User: The target is the putative RNA-directed DNA polymerase from transposon X-element of Trichonephila, possibly a single domain of it.

Target sequence: MDIDILKAKRKSLRAAFSMGCNGISNRIETETLGNNEVNALYKQLQNKFSLLETTQEEISDLLLMSDELKNTYLEDFSKAEEYLDKFCQICSLLEAS

Starting nanobody, numbered sequentially along the chain: AVQLQASGGGFVQPGGSLRLSCAASGFTFSIYTMGWFRQAPGKEREFVSYISSSGGSTYYEDSVKGRFTISRDNSKNTVYLQMNSLRAEDTATYYCAATAPPDEDESLYAYWGQGTQVTVSS

Predicted starting complex, target first:
Amino acid sequence: MDIDILKAKRKSLRAAFSMGCNGISNRIETETLGNNEVNALYKQLQNKFSLLETTQEEISDLLLMSDELKNTYLEDFSKAEEYLDKFCQICSLLEAS
Amino acid sequence: AVQLQASGGGFVQPGGSLRLSCAASGFTFSIYTMGWFRQAPGKEREFVSYISSSGGSTYYEDSVKGRFTISRDNSKNTVYLQMNSLRAEDTATYYCAATAPPDEDESLYAYWGQGTQVTVSS
């Protein structure tokens, strides 16, 4: 898979994930959520993160395989870790709600 | 309601310093990335800096790196931008904004302040 295509896909997946996170954060603060709503929000966010995680793994593999691009891996990985941290944080907020 | 109130702008000579503040209310500040953006007259709004929700990660646009420092105080629900070595090209309205994951893309920011004017006279 072309890395430029994968990066474009990742940008879209990050946007969808970010909107999901912002939406969940707003709803937790402004509404009382029932168990079915919490479970639905969790599954929606998990699906978005799973797609992002798959695309991120493909990008990471291509970076590590390229003599030219492997020096960018650590910075790219560090940004991906911030998205994982956010996913875990939002999931914890949903559990506590 | 979510409110972001930016302040601390003003007139300053080249080489001078200003400290911007952005006080937040209406959301759980500690779970949001805070960012600063700026817009000069007739130009598109551009990214300046962001700081992660914990304050552990910061990121700067190249033209301000080394001169600007972003920080936050989660106990006061406030993000700051310390601007040193100001130049004429730093003249702009500065906006604070919030989003959950850290990112420089302004389209991902859910909440925006009204802005504060910074003018660096040449």

Expert: The structures and binding effects discussed here are a prediction model's plausible estimates, and none is measured.

User: Is it true that S30→G in the binder's CDR1 would leave binding unaffected?

Expert: Yes, predicted binding is essentially unaffected. Serine and glycine both only graze target Q89, so the hydroxyl seems to contribute little. The starting design remains the parent.

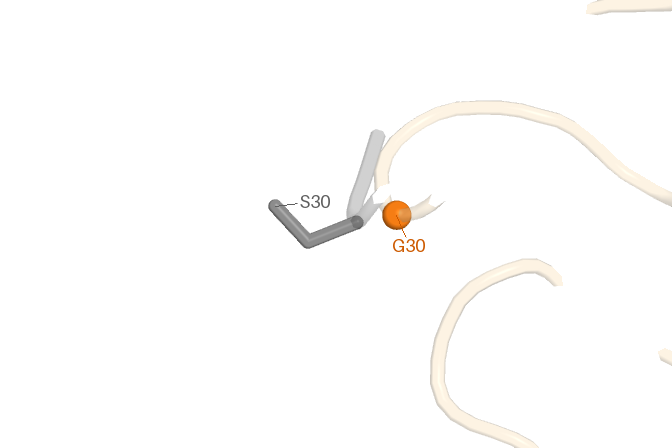
Binder change S30→G, old residue in gray and new in orange, with no target residue (blue in other close-ups) near enough to draw. Here and below, any dashes link polar atoms that lie close in one sampled model; the text follows the consensus of the predictions, so the two can differ.

User: How does I31→L, next door, affect recognition of the target?

Expert: Recognition looks much the same in the model, and the parent stays. Leucine keeps the backbone hydrogen bond to target K86 and the contact with L93. Packing against target Q89 is lost, as is that of binder A100 and P101 against target C21, at no apparent cost.

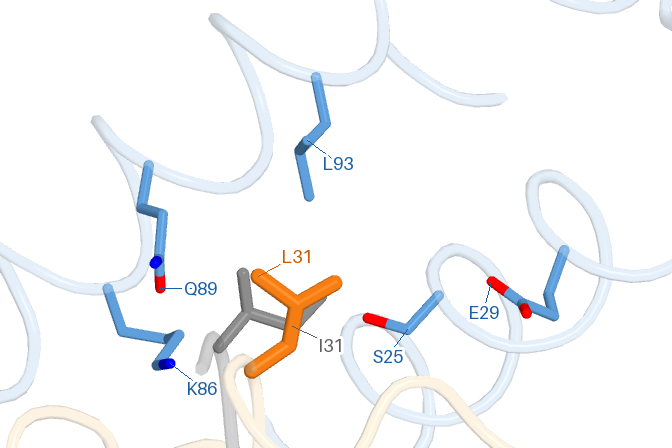
I31→L with target S25, E29, K86, Q89 and L93.

User: Would you expect A100→I in CDR3 to destabilise the complex?

Expert: No, the complex is predicted to be greatly stabilised. Alanine rests against target C21 and K86, while isoleucine also packs against N22 and I90, keeping the backbone hydrogen bond to N22 but losing the one to K86. The larger hydrophobic side chain probably fills the space between these helical stretches better.

Elsewhere, binder Y32 and S53 gain hydrogen bonds to target S25 and K86 respectively, while binder I31 and P101 give up some packing. This mutant becomes the parent.

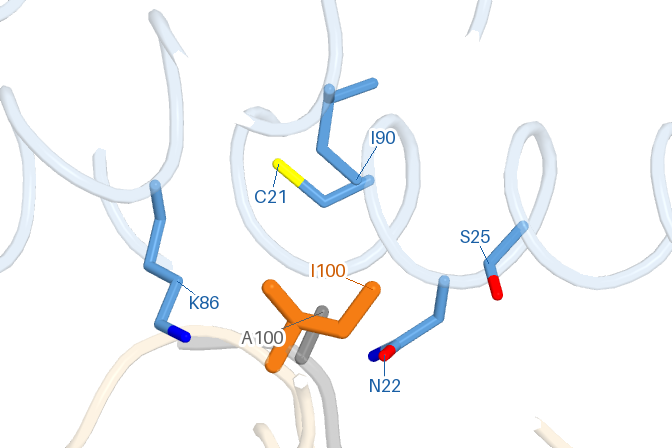
A100→I with target C21, N22, S25, K86 and I90.

User: Would I31→P leave binding as it is?

Expert: No, predicted binding drops sharply, so isoleucine stays. The parent's backbone here hydrogen-bonds to target K86, but the mutant cannot be placed reliably on the target. Since leucine is tolerated, proline's ring may be distorting the loop.

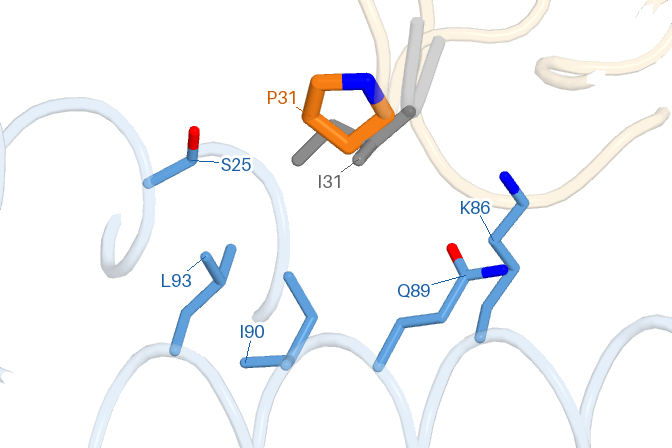
I31→P with target S25, K86, Q89, I90 and L93.

User: Could you help me understand what G56→D in CDR2 does to recognition?

Expert: Modelled recognition is essentially the same. Neither residue makes a lasting contact with the target, which may be why the added charge matters little. The parent is kept.

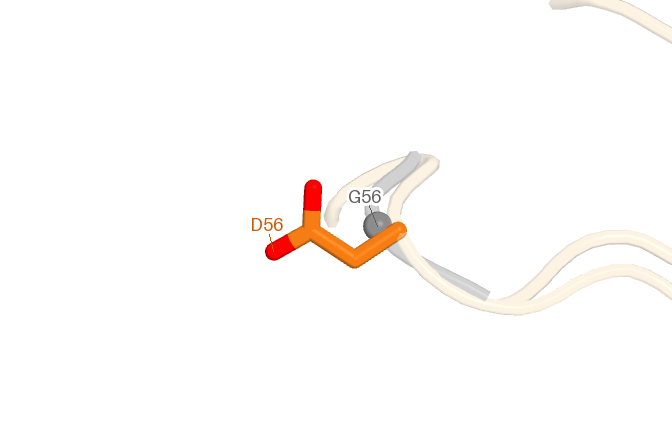
G56→D, with no target residue near enough to draw.

User: Is A110→T in CDR3 likely to destabilise the complex?

Expert: Yes, the model has it strongly destabilised, and alanine stays. Alanine sits against target N22, whereas threonine hydrogen-bonds to it. Binder I100 and P101 also gain contacts with target S18 and K86 respectively, so the contacts alone don't explain the loss. A branched side chain may fit poorly here.

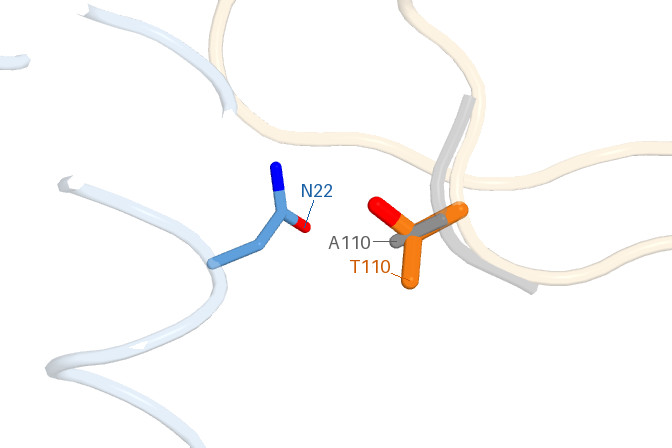
A110→T with target N22.

User: Is binding indifferent to D103→F in CDR3?

Expert: No, binding is expected to fall steeply, and the parent stands. Aspartate forms a salt bridge with target K79 and a hydrogen bond with Y83. Phenylalanine can make neither, which may be why no reliable binding mode emerges.

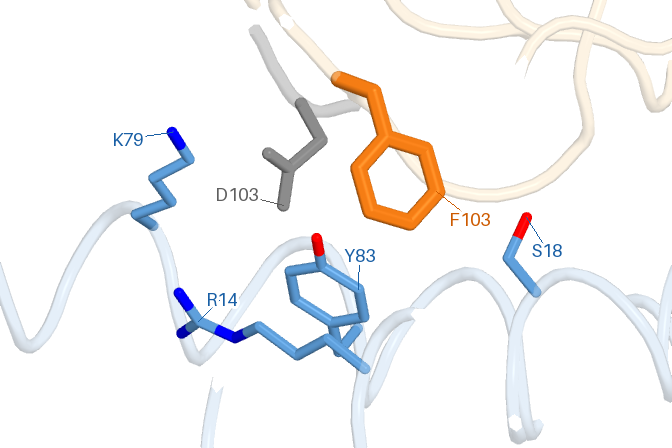
D103→F with target R14, S18, K79 and Y83.

User: What does Y50→Q in CDR2 mean for recognition?

Expert: Predicted recognition suffers badly, with no convincing placement of the binder, so tyrosine stays. It only brushes target K79, too little contact to explain the result. Its ring might instead support the binder's own loops.

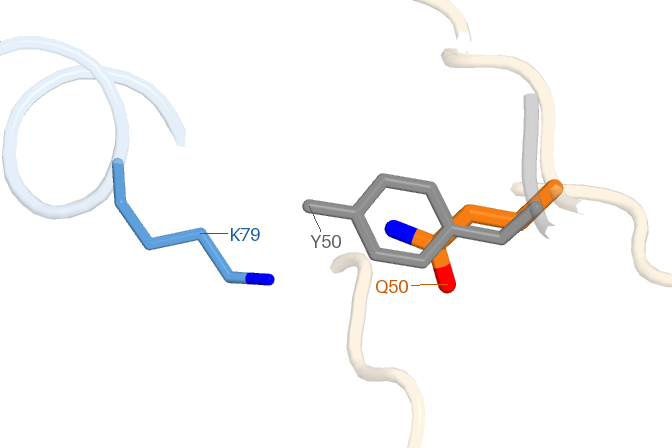
Y50→Q with target K79.

User: Would S53→D, also in CDR2, make the complex less stable?

Expert: No, computed stability stays about the same. A hydrogen bond to target K86 becomes a salt bridge, whose benefit may be offset by the cost of stripping water from the charges. The parent keeps serine.

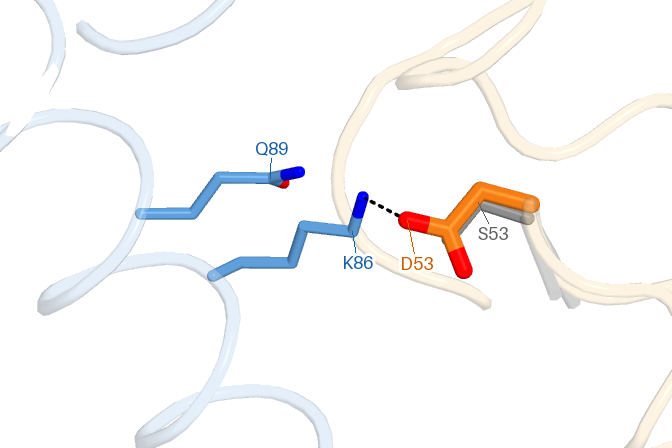
S53→D with target K86 and Q89.

User: Is it true that Y50→I would make no difference to binding?

Expert: No, predicted binding is much weaker, and the change is dropped. Isoleucine has no consistent target contact. Binder E104 loses its salt bridge to target K79, although binder Y59 gains a hydrogen bond to target E82. Together with the glutamine mutant, this suggests that tyrosine helps position CDR3.

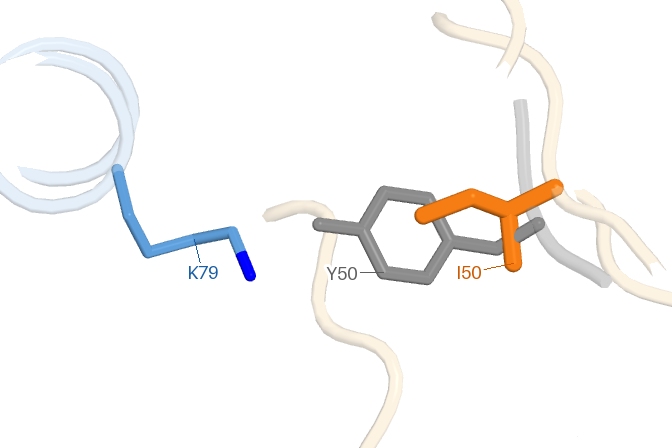
Y50→I with target K79.

User: I wonder how I100→L affects recognition.

Expert: Recognition suffers in the model, so isoleucine is retained. Leucine touches the same target residues, C21, N22, K86 and I90, and keeps the backbone hydrogen bond to N22. Binder P101 gains contact with target K86, while binder L108 loses target R14. Isoleucine's shape presumably fits better, as the two are equal in size.

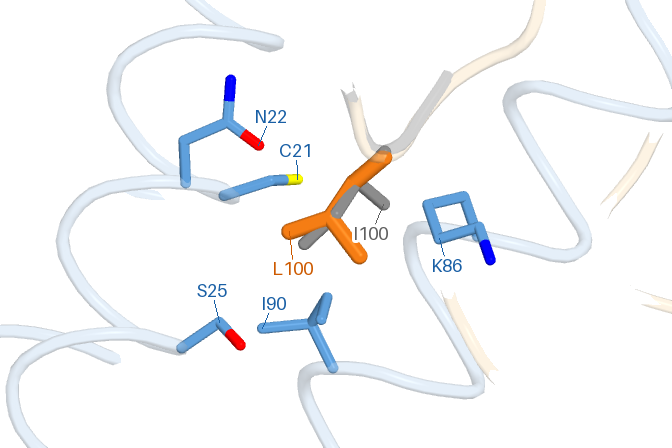
I100→L with target C21, N22, S25, K86 and I90.

User: Do you expect E104→R in CDR3 to destabilise the complex?

Expert: Yes, the prediction is severe destabilisation, with no dependable bound arrangement. Glutamate pairs with target K79, and arginine would probably repel that lysine instead. The parent is unchanged.

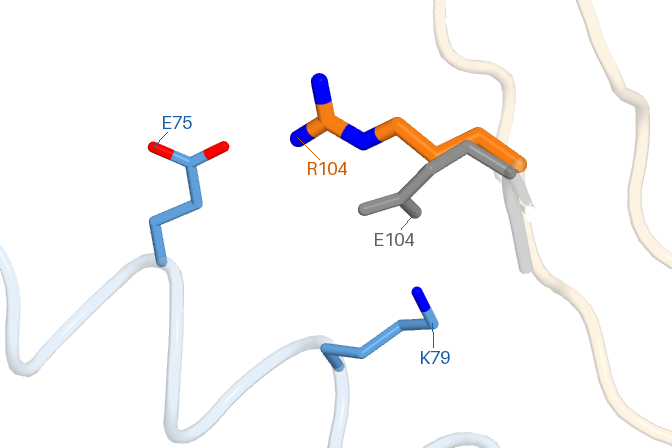
E104→R with target E75 and K79.

User: Would binding be the same with P102→V in that loop?

Expert: No, computed binding falls a long way, so proline stays. Both residues lie against target E82, leaving the drop unexplained by contacts. Proline's rigidity may hold the loop in shape.

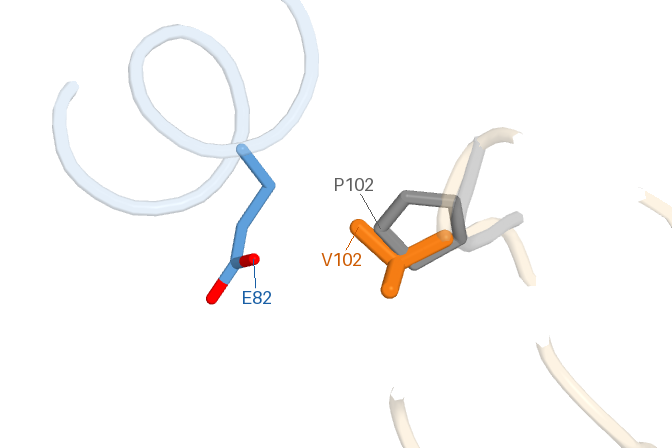
P102→V with target E82.

User: How well does the binder recognise the target with L108→D in CDR3?

Expert: Far less well, the model predicts, and leucine is kept. It covers target R14, A15 and S18, whereas the mutant finds no trustworthy position. Despite the target's arginine, this patch seems to favor nonpolar packing over a short, charged side chain.

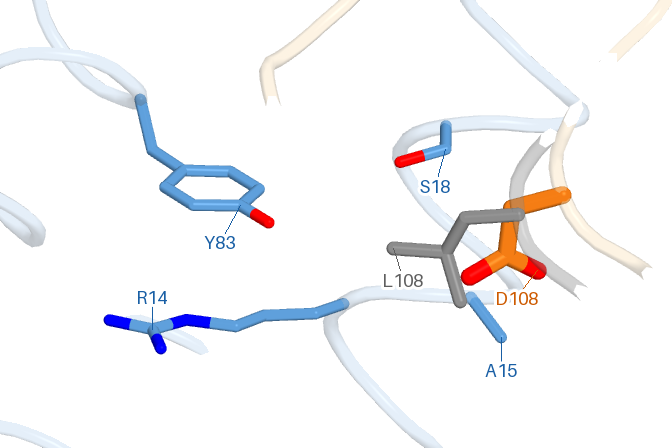
L108→D with target R14, A15, S18 and Y83.

User: Should I expect Y32→F in CDR1 to destabilise the complex?

Expert: No, it is predicted to be stabilised. Tyrosine hydrogen-bonds to target S25, while phenylalanine simply packs against it. Binder S57 also loses its hydrogen bond to target E82. Perhaps the ring is the useful part, and partly burying the hydroxyl costs more than its bond returns. This mutant becomes the parent.

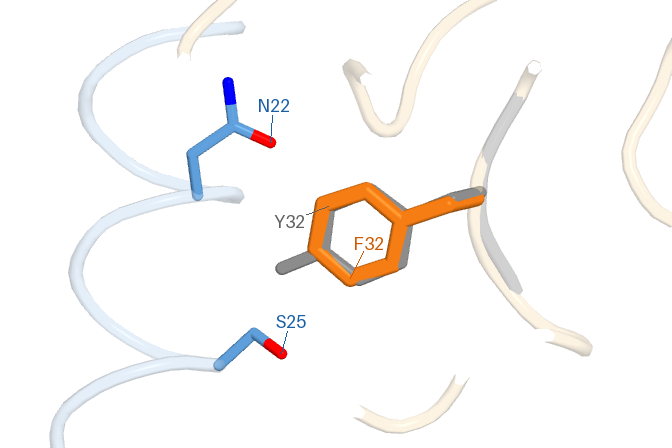
Y32→F with target N22 and S25.

User: Is it true that P101→V in CDR3 would leave binding unaffected?

Expert: No, predicted binding drops, and proline stays. Valine keeps the packing against target F17, S18 and Y83 and adds K86, while binder I100, P102 and L108 gain contacts too. However, binder P102 leaves target E82, and binder D103 loses its packing and salt bridge with target K79. Proline may hold these neighbours in register.

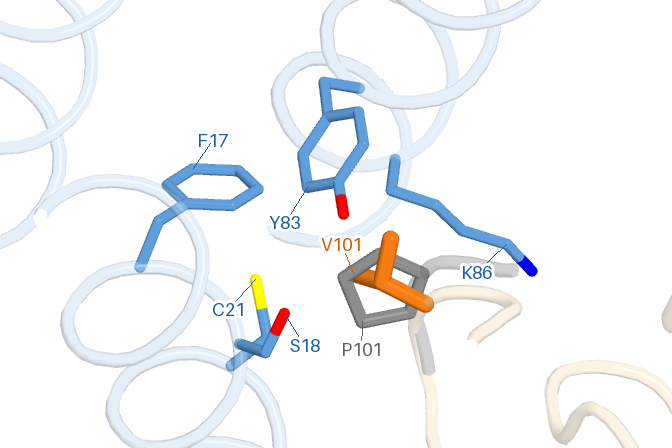
P101→V with target F17, S18, C21, Y83 and K86.

User: Which design comes out best overall?

Expert: The one carrying A100→I and Y32→F. It is predicted to bind far better than the starting design, with a confidently modelled interface.

Its sequence: AVQLQASGGGFVQPGGSLRLSCAASGFTFSIFTMGWFRQAPGKEREFVSYISSSGGSTYYEDSVKGRFTISRDNSKNTVYLQMNSLRAEDTATYYCAATIPPDEDESLYAYWGQGTQVTVSS

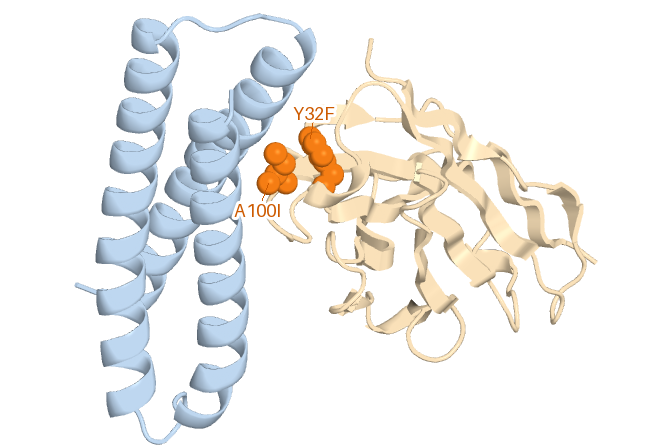
The final complex, target in pale blue and binder in pale orange, with the side chains from Y32→F and A100→I as orange spheres.

User: What does this target want from a binder?

Expert: The predictions favor a closely fitted, nonpolar CDR3 core against the target's helices. That means binder I100 against target C21, N22, K86 and I90, binder P101 against target F17, S18 and Y83, and binder L108 over target R14, A15 and S18. They also favor binder P102 beside target E82 and a small A110 beside target N22, to which binder T99 hydrogen-bonds.

Around that core, acidic side chains meet lysines: binder D103 and E104 pair with target K79, and binder D105, untested here, with target K11. Outside CDR3, the model prefers phenylalanine at binder position 32 and tyrosine at 50, and tolerates the changes tried at 30, 53 and 56, as well as leucine at 31.

The predictions argue against swapping either CDR3 proline for valine, putting proline at 31, losing the acids at 103 and 104, placing aspartate at 108 or threonine at 110, and replacing Y50 just because it makes so little contact.